# Pairing a minibinder with a D15 domain strand

The starting design, a 63-residue minibinder, lays one long strand alongside a strand of its target, a bacterial surface antigen (D15) domain-containing protein from Gammaproteobacteria. Its two helices rest against the neighbouring sheet. All structures and outcomes here are model predictions rather than experimental results.

Target: MLKSGISRALLAERLQFADIQFDQSAYWSPSGDRMENMLLGLQTRYLRTESKRKNSWYAALNLAYSKGLTSDLQLTLGGDNGLRGYPLRYQTGDRSFLLTLERRYYSNWHPFELFRLGGAVFVDMGRAWFPGEDNGPNNGVLHDVGIGLRLTSSRIQVTRVLHLDIAVPLDRDEGGGEEIDGVQFLVRGRQTF

Starting binder: MKLHFKLRITFFIFKDKLTIFPSLYFSSDDSSEELLRKSLKEFVKANPEISKEDQEDMMIQLF

Structure prediction before any mutation:
């Protein structure tokens, strides 16, 4: 009986979620007899929650590949586009990856019965590059760490979440180049219908 | 001419049961988050034993 009770409690308190998405876009040029601005993307997400403790682990891996003569659309990392500890468009390339790991916390506290408060601690790791060439200073795999607040409405919709993040880069200076030094502040709202 | 499609597969594991929601979209403008929200609604509808609080927590933590 005791072992059975423990097993049921563990199963009832855990939810795992995984999501895999493939994206393809391209422009076919009749005059050039080829595809231009080809973009392939793979996005995966994993979430494991502990329902009674309101804590979760979140992991995301994004891969992207592009190819084309009119490469006006380069892949970028930095700011709201991954690598939160780095400025917007800090790295560019025609290939990229981004790995994020977050520990998320949500409390039962509903201040003024208007919103719930949560928090996160995170690391980001990624690179955007052009293979086989010099990509400028600080062109390797980059890492950042940070913390954040999460605010969500208690009364309107559960998918409206405000993210207030503070992140710092871990990979500064690459041989005397001019690099961002310090803290990045990010504000991002998530709204659905 | 623009060619665009999205293939999405969403997995939910609840009480050690795996539920899979495959989707294929052509020329979709829906964001990845909106498509995820749709899959989550279907999952919750298929699993009525999930409490309202747990549903809310899943929505908040996924976004």
């Amino acid at each position: 009986m005791l072992k059975s009770g423990i097993s049921r409690a563990l199963l009832a308190e855990r939810l795992q979620f995984a999501d895999i998405q493939f994206d393809q876009s391209a422009y076919w040029s009749p005059s050039g007899d080829r595809m231009e601005n080809m973009l392939l993307g793979l996005q995966t997400r994993y979430l494991r929650t502990e329902s009674k403790r309101k804590n979760s682990w979140y992991a995301a891996l994004n891969l992207a590949y592009s190819k084309g003569l009119t490469s006006d659309l380069q892949l970028t990392l930095g700011g709201d586009n991954g690598l939160r500890g780095y400025p917007l468009r800090y790295q560019t390339g025609d290939r990229s990856f981004l790995l994020t790991l977050e520990r998320r916390y949500y409390s039962n506290w509903h201040p003024f019965e208007l919103f719930r408060l949560g928090g996160a601690v995170f690391v980001d790791m990624g690179r955007a590059w052009f293979p086989g060439e010099d990509n400028g200073p600080n062109n390797g795999v980059l890492h950042d760490v940070g913390i954040g607040l999460r605010l969500t409405s208690s009364r309107i919709q559960v998918t409206r979440v405000l993210h207030l993040d503070i992140a710092v880069p871990l990979d500064r200076d690459e041989g005397g180049g001019e690099e961002i030094d310090g803290v990045q502040f990010l504000v991002r709202g998530r709204q659905t219908f | 001419m623009k060619l665009h499609f999205k293939l999405r597969i969403t997995f939910f594991i609840f009480k050690d049961k795996l539920t899979i929601f495959p989707s294929l979209y052509f020329s979709s403008d829906d964001s990845s988050e909106e498509l995820l929200r749709k899959s989550l609604k279907e999952f919750v509808k298929a699993n009525p034993e999930i409490s309202k609080e747990d549903q809310e927590d899943m929505m908040i933590q996924l976004f």

Backbone hydrogen bonds run from binder Met1, opposite target Trp28, to binder Ile13, opposite target Gln16. Each variant is compared with the parent sequence, the best design so far.

## K2N and D54Q

Binder Lys2 rests on target Tyr27, while binder Asp54 has no stable partner. Predicted affinity is maintained with both swaps, so the parent stays. Asn2 keeps the Tyr27 contact and Gln54 only grazes target Glu13, suggesting neither charge matters much in this pose.

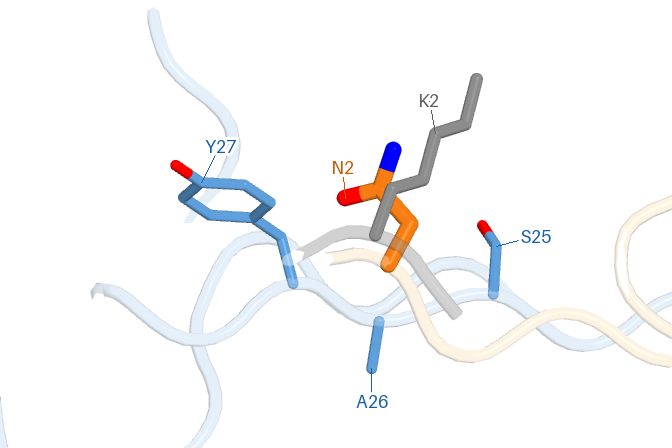
K2N beside target Ser25, Ala26 and Tyr27, with the old side chain gray, the new one orange and target residues blue. In every panel, a dashed line is a polar contact in that particular model; the description keeps to bonds found in a majority of the models.

## L36M and M59Y

Binder Leu36 contacts target Phe17, and Met59 contacts target Val158. Following these swaps, the binder is expected to bind about as tightly as the parent, which is retained. Met36 adds target Arg45 and Tyr59 lies against target Thr192 and Phe193, but salt bridges to target Lys54 disappear, perhaps offsetting any gain.

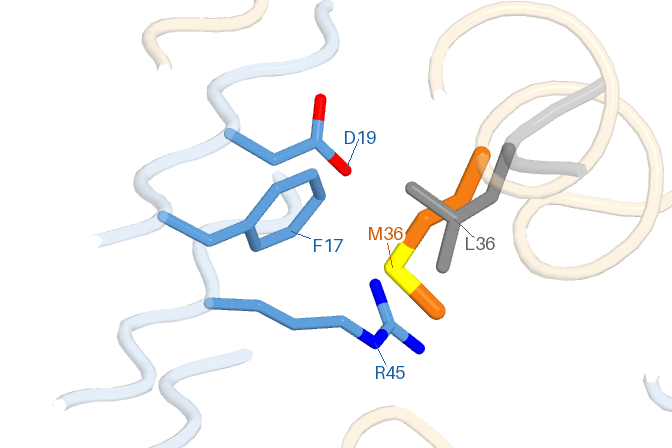
L36M with target Phe17, Asp19 and Arg45.

## H4Y and K6R

Binder His4 sits against target Ser25, and Lys6 against target Asp23. When both swaps are introduced, predicted binding improves, making this the new parent. Tyr4 hydrogen-bonds to Asp23, while Arg6 forms a salt bridge with it and reaches target Gln21. Offering this carboxylate good donors probably helps, though neither swap can take the credit alone.

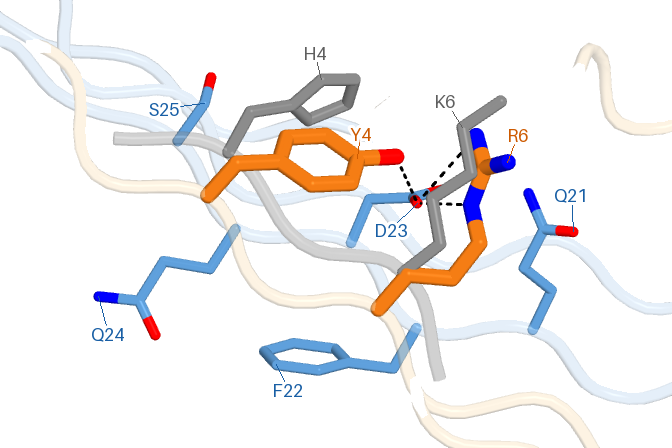
H4Y and K6R along target Gln21 to Ser25.

## Y4I and F12P

Binder Tyr4 engages target Asp23 and Ser25, and Phe12 leans on target Phe17. Modelled affinity worsens, and the swaps are dropped. Ile4 cannot make the Asp23 hydrogen bond. Pro12 still touches Phe17, but proline lacks an amide hydrogen and fits strands poorly, so either swap could be responsible.

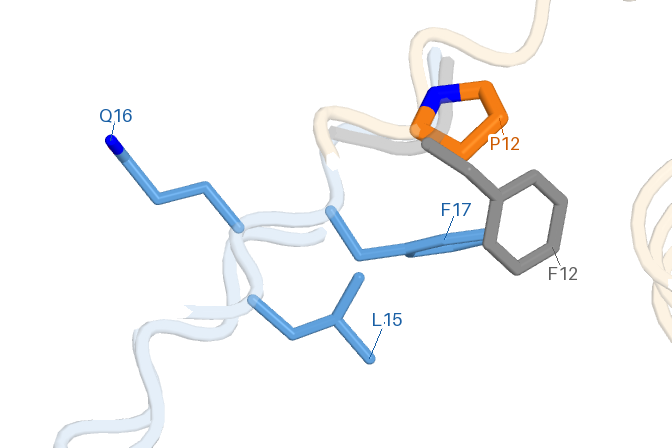
F12P near target Leu15, Gln16 and Phe17.

## M1L and E33H

Binder Met1 pairs through its backbone with target Trp28, and Glu33 forms a salt bridge with target Arg190. This variant is predicted to bind less tightly and is set aside. Leu1 preserves the pairing, whereas His33 loses the bridge and just brushes target Gln191, making the missing charge the likelier cause.

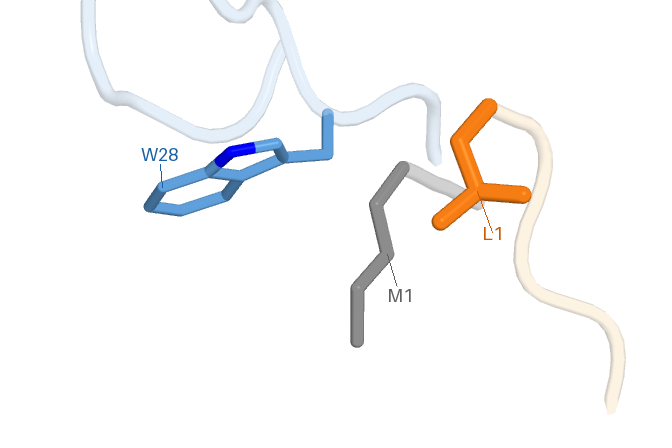
M1L beside target Trp28.

## L36M

Here the swap at binder Leu36, which touches target Phe17, comes alone. Computed binding holds steady, leaving the parent unchanged. Met36 again reaches both Phe17 and target Arg45, so either hydrophobic side chain seems adequate.

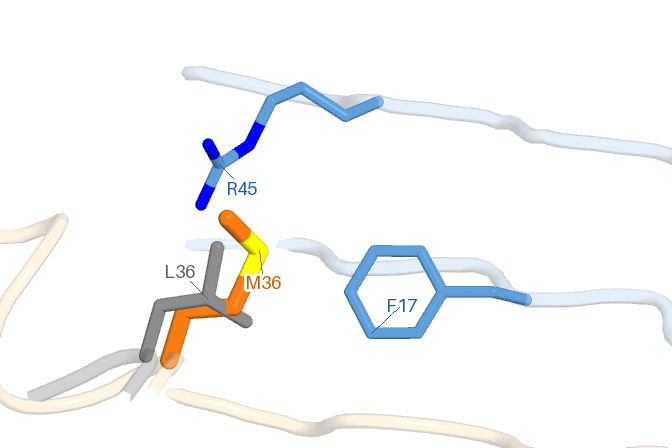
L36M with target Phe17 and Arg45.

## F5Q and F63L

Binder Phe5 touches target Phe22 and pairs with target Gln24. Terminal Phe63 touches target Thr192, and its backbone bonds to target His163 and Arg190. Predicted affinity is maintained, and the parent stands. Gln5 adds a hydrogen bond to Gln24, and Leu63 settles against target Thr159 and Val161. The backbone bonds survive at both positions, which may explain the tolerance.

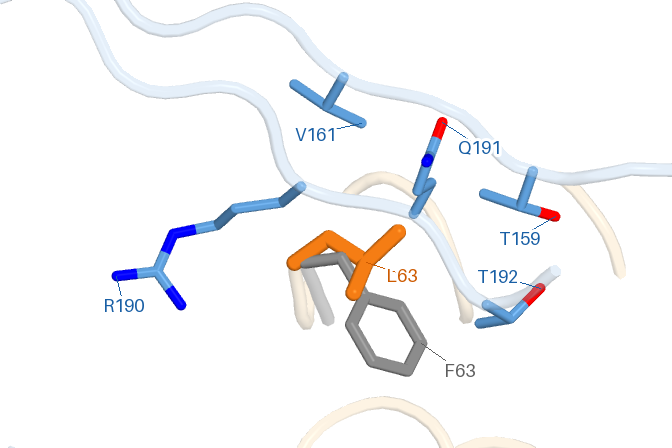
F63L among target Thr159, Val161, Arg190 and Thr192.

## E33D and E56K

Binder Glu33 bridges to target Arg190, while Glu56 lies against target Val158. The variant is expected to match the parent's binding and is not adopted. Asp33 keeps the bridge and adds one to target Arg45, and Lys56 bonds to the backbone of target Ser154. A shorter acid apparently serves at position 33.

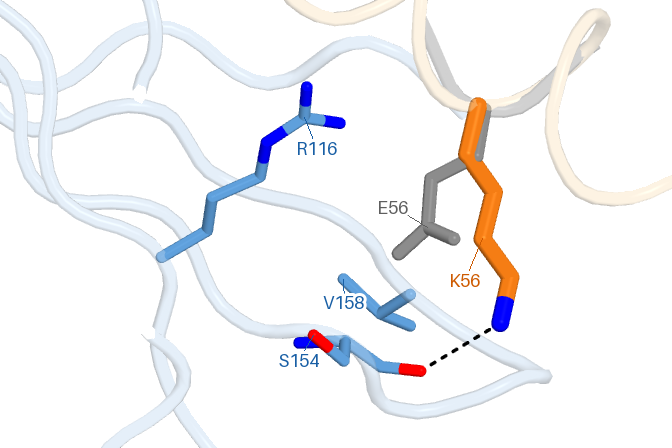
E56K near target Arg116, Ser154 and Val158.

## M1Y and M59E

Binder Met1 pairs with target Trp28, and in this parent Met59 rests on target Thr192 and Phe193. With both swapped, modelled binding holds steady, so the parent remains. Tyr1 keeps the backbone bond, and Glu59 hydrogen-bonds to target Thr159 instead. Neither position looks demanding.

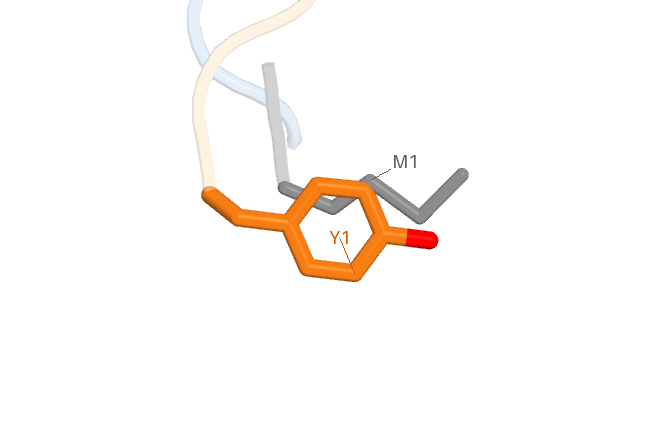
M1Y, with no target residue close enough to draw.

## L7F and F14W

Binder Leu7 pairs with target Phe22, and Phe14 contacts target Leu15. Predicted affinity improves, and both swaps enter the parent. Phe7 and Trp14 keep the same partners, so the local contacts do not explain the gain. The binder's first helix may seat better, since its Arg37 now bonds to the backbone of target Thr192 and its Leu40 meets target Phe193.

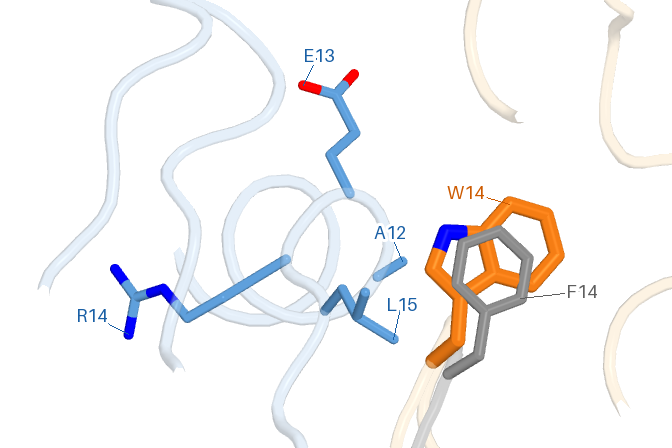
F14W beside target Ala12 to Leu15.

## F7T and E33M

Binder Phe7 pairs with target Phe22, while Glu33 holds its salt bridge to target Arg190. Following these swaps, weaker binding is predicted, and neither is kept. Thr7 maintains the pairing, but neutral Met33 only skims target Arg45 and Arg190. The lost acid is again a suspect, although the smaller side chain at position 7 may contribute.

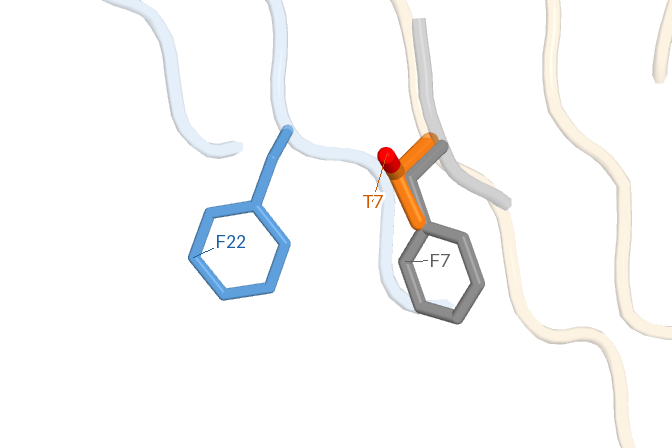
F7T opposite target Phe22.

## W14M and E33W

Binder Trp14 lies on target Leu15, and Glu33 engages target Arg190. Computed binding declines with this pair, so the parent is retained. Met14 contacts target Phe17 instead, and Trp33 lies against target Arg45 and Arg190 without a salt bridge. Bulk seems a poor substitute for charge, though losing the ring at position 14 could also matter.

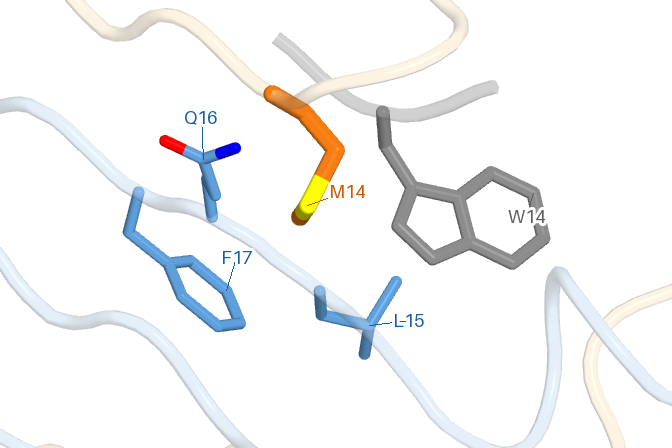
W14M near target Leu15, Gln16 and Phe17, with the old binder laid onto the new pose.

## F5R and W14Y

Binder Phe5 touches target Phe22 and pairs with target Gln24, while Trp14 contacts target Leu15. Predicted affinity is maintained, and the parent carries on. Arg5 keeps the backbone pairing and Tyr14 stays on Leu15, suggesting that position 5 is permissive and another aromatic will do at 14.

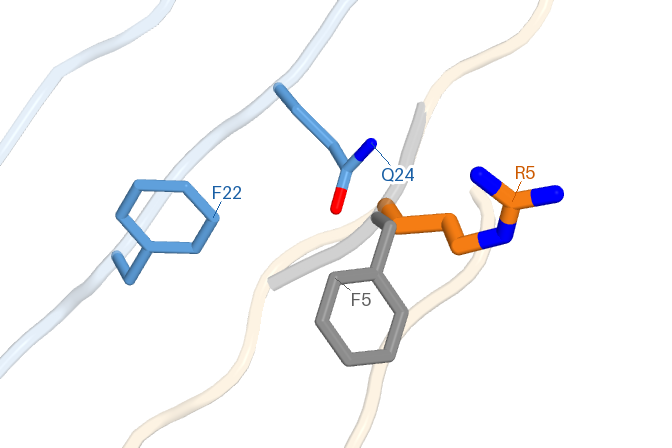
F5R with target Phe22 and Gln24.

## K15V

Binder Lys15, in the loop just beyond the strand, touches target Ala12 and bonds to its backbone. With this single swap, the binder is predicted to bind far more tightly, and it becomes the parent. Val15 pairs with target Gln16 and lies against Gln16 and Phe17. The whole strand slides by two residues, so binder Leu3 pairs with target Trp28 instead of Ala26, and binder Lys2 gains a salt bridge to target Glu36. Valine is β-branched and favors extended backbone, which plausibly stabilizes this new register.

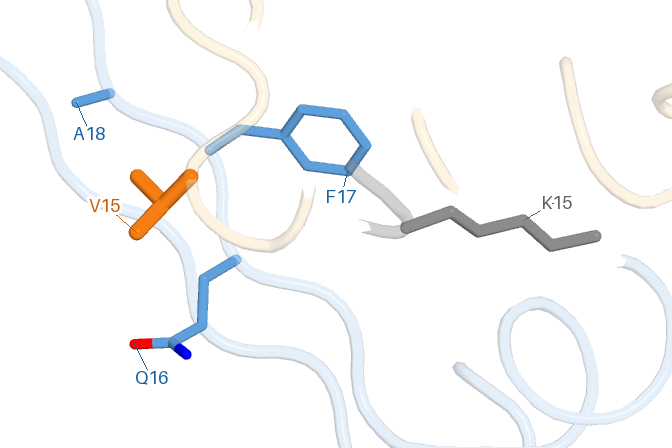
K15V beside target Gln16, Phe17 and Ala18, with the old binder laid onto the new pose.

## L3H

Binder Leu3 now both pairs with and leans on target Trp28. When histidine replaces it, modelled binding holds steady, and the parent is kept. His3 retains the backbone bond and contacts target Pro30 instead, so the pairing probably matters more than the side chain.

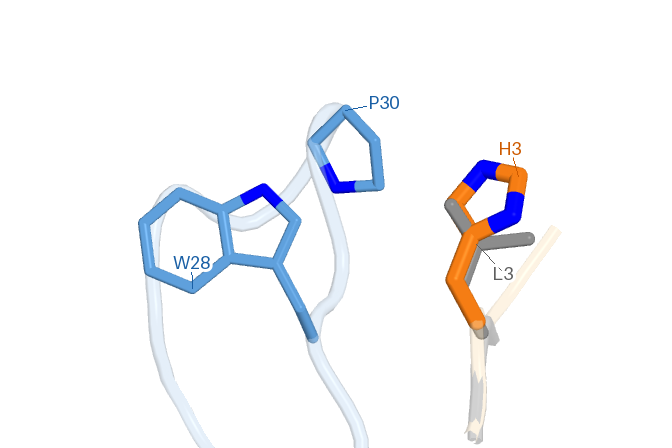
L3H with target Trp28 and Pro30.

## What the target wants from a binder

The best design carries H4Y, K6R, L7F, F14W and K15V. Its predicted binding is far better than the start's, and its interface is modelled with confidence.

Final binder: MKLYFRFRITFFIWVDKLTIFPSLYFSSDDSSEELLRKSLKEFVKANPEISKEDQEDMMIQLF

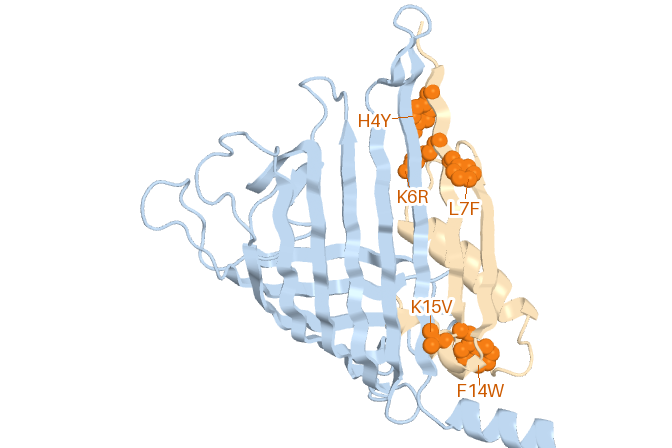
The final complex, target pale blue and binder pale orange, with side chains that differ from the start as orange spheres.

Above all, the predictions favor a continuous strand whose odd-numbered residues, 3 to 15, pair with the target from Trp28 back to Gln16. Valine at binder position 15 gives the one large gain, and it joins binder Phe12 and Trp14 in a hydrophobic cluster on target Phe17. They also favor positive charge opposite the target's acids, with binder Arg6 and Arg8 at Asp23 and Lys2 at Glu36. Binder Tyr4 lies on target Ser25 and Tyr27, and Phe7 is retained, though neither was tested alone.

On the helices, the predictions favor an acid at binder position 33 facing target Arg190. Binder Asp54 and Asp57 likewise meet target Arg53 and Arg116, while hydrophobic Ile60 and Leu62 cover target Tyr106 and Leu47. Binder positions 1, 3, 5, 36, 59 and 63 look tolerant, although only position 3 was varied in the final register.

The changes to avoid are proline within the strand and loss of the acid at position 33. Each accompanies weaker predicted binding whenever it appears, though always alongside a second swap.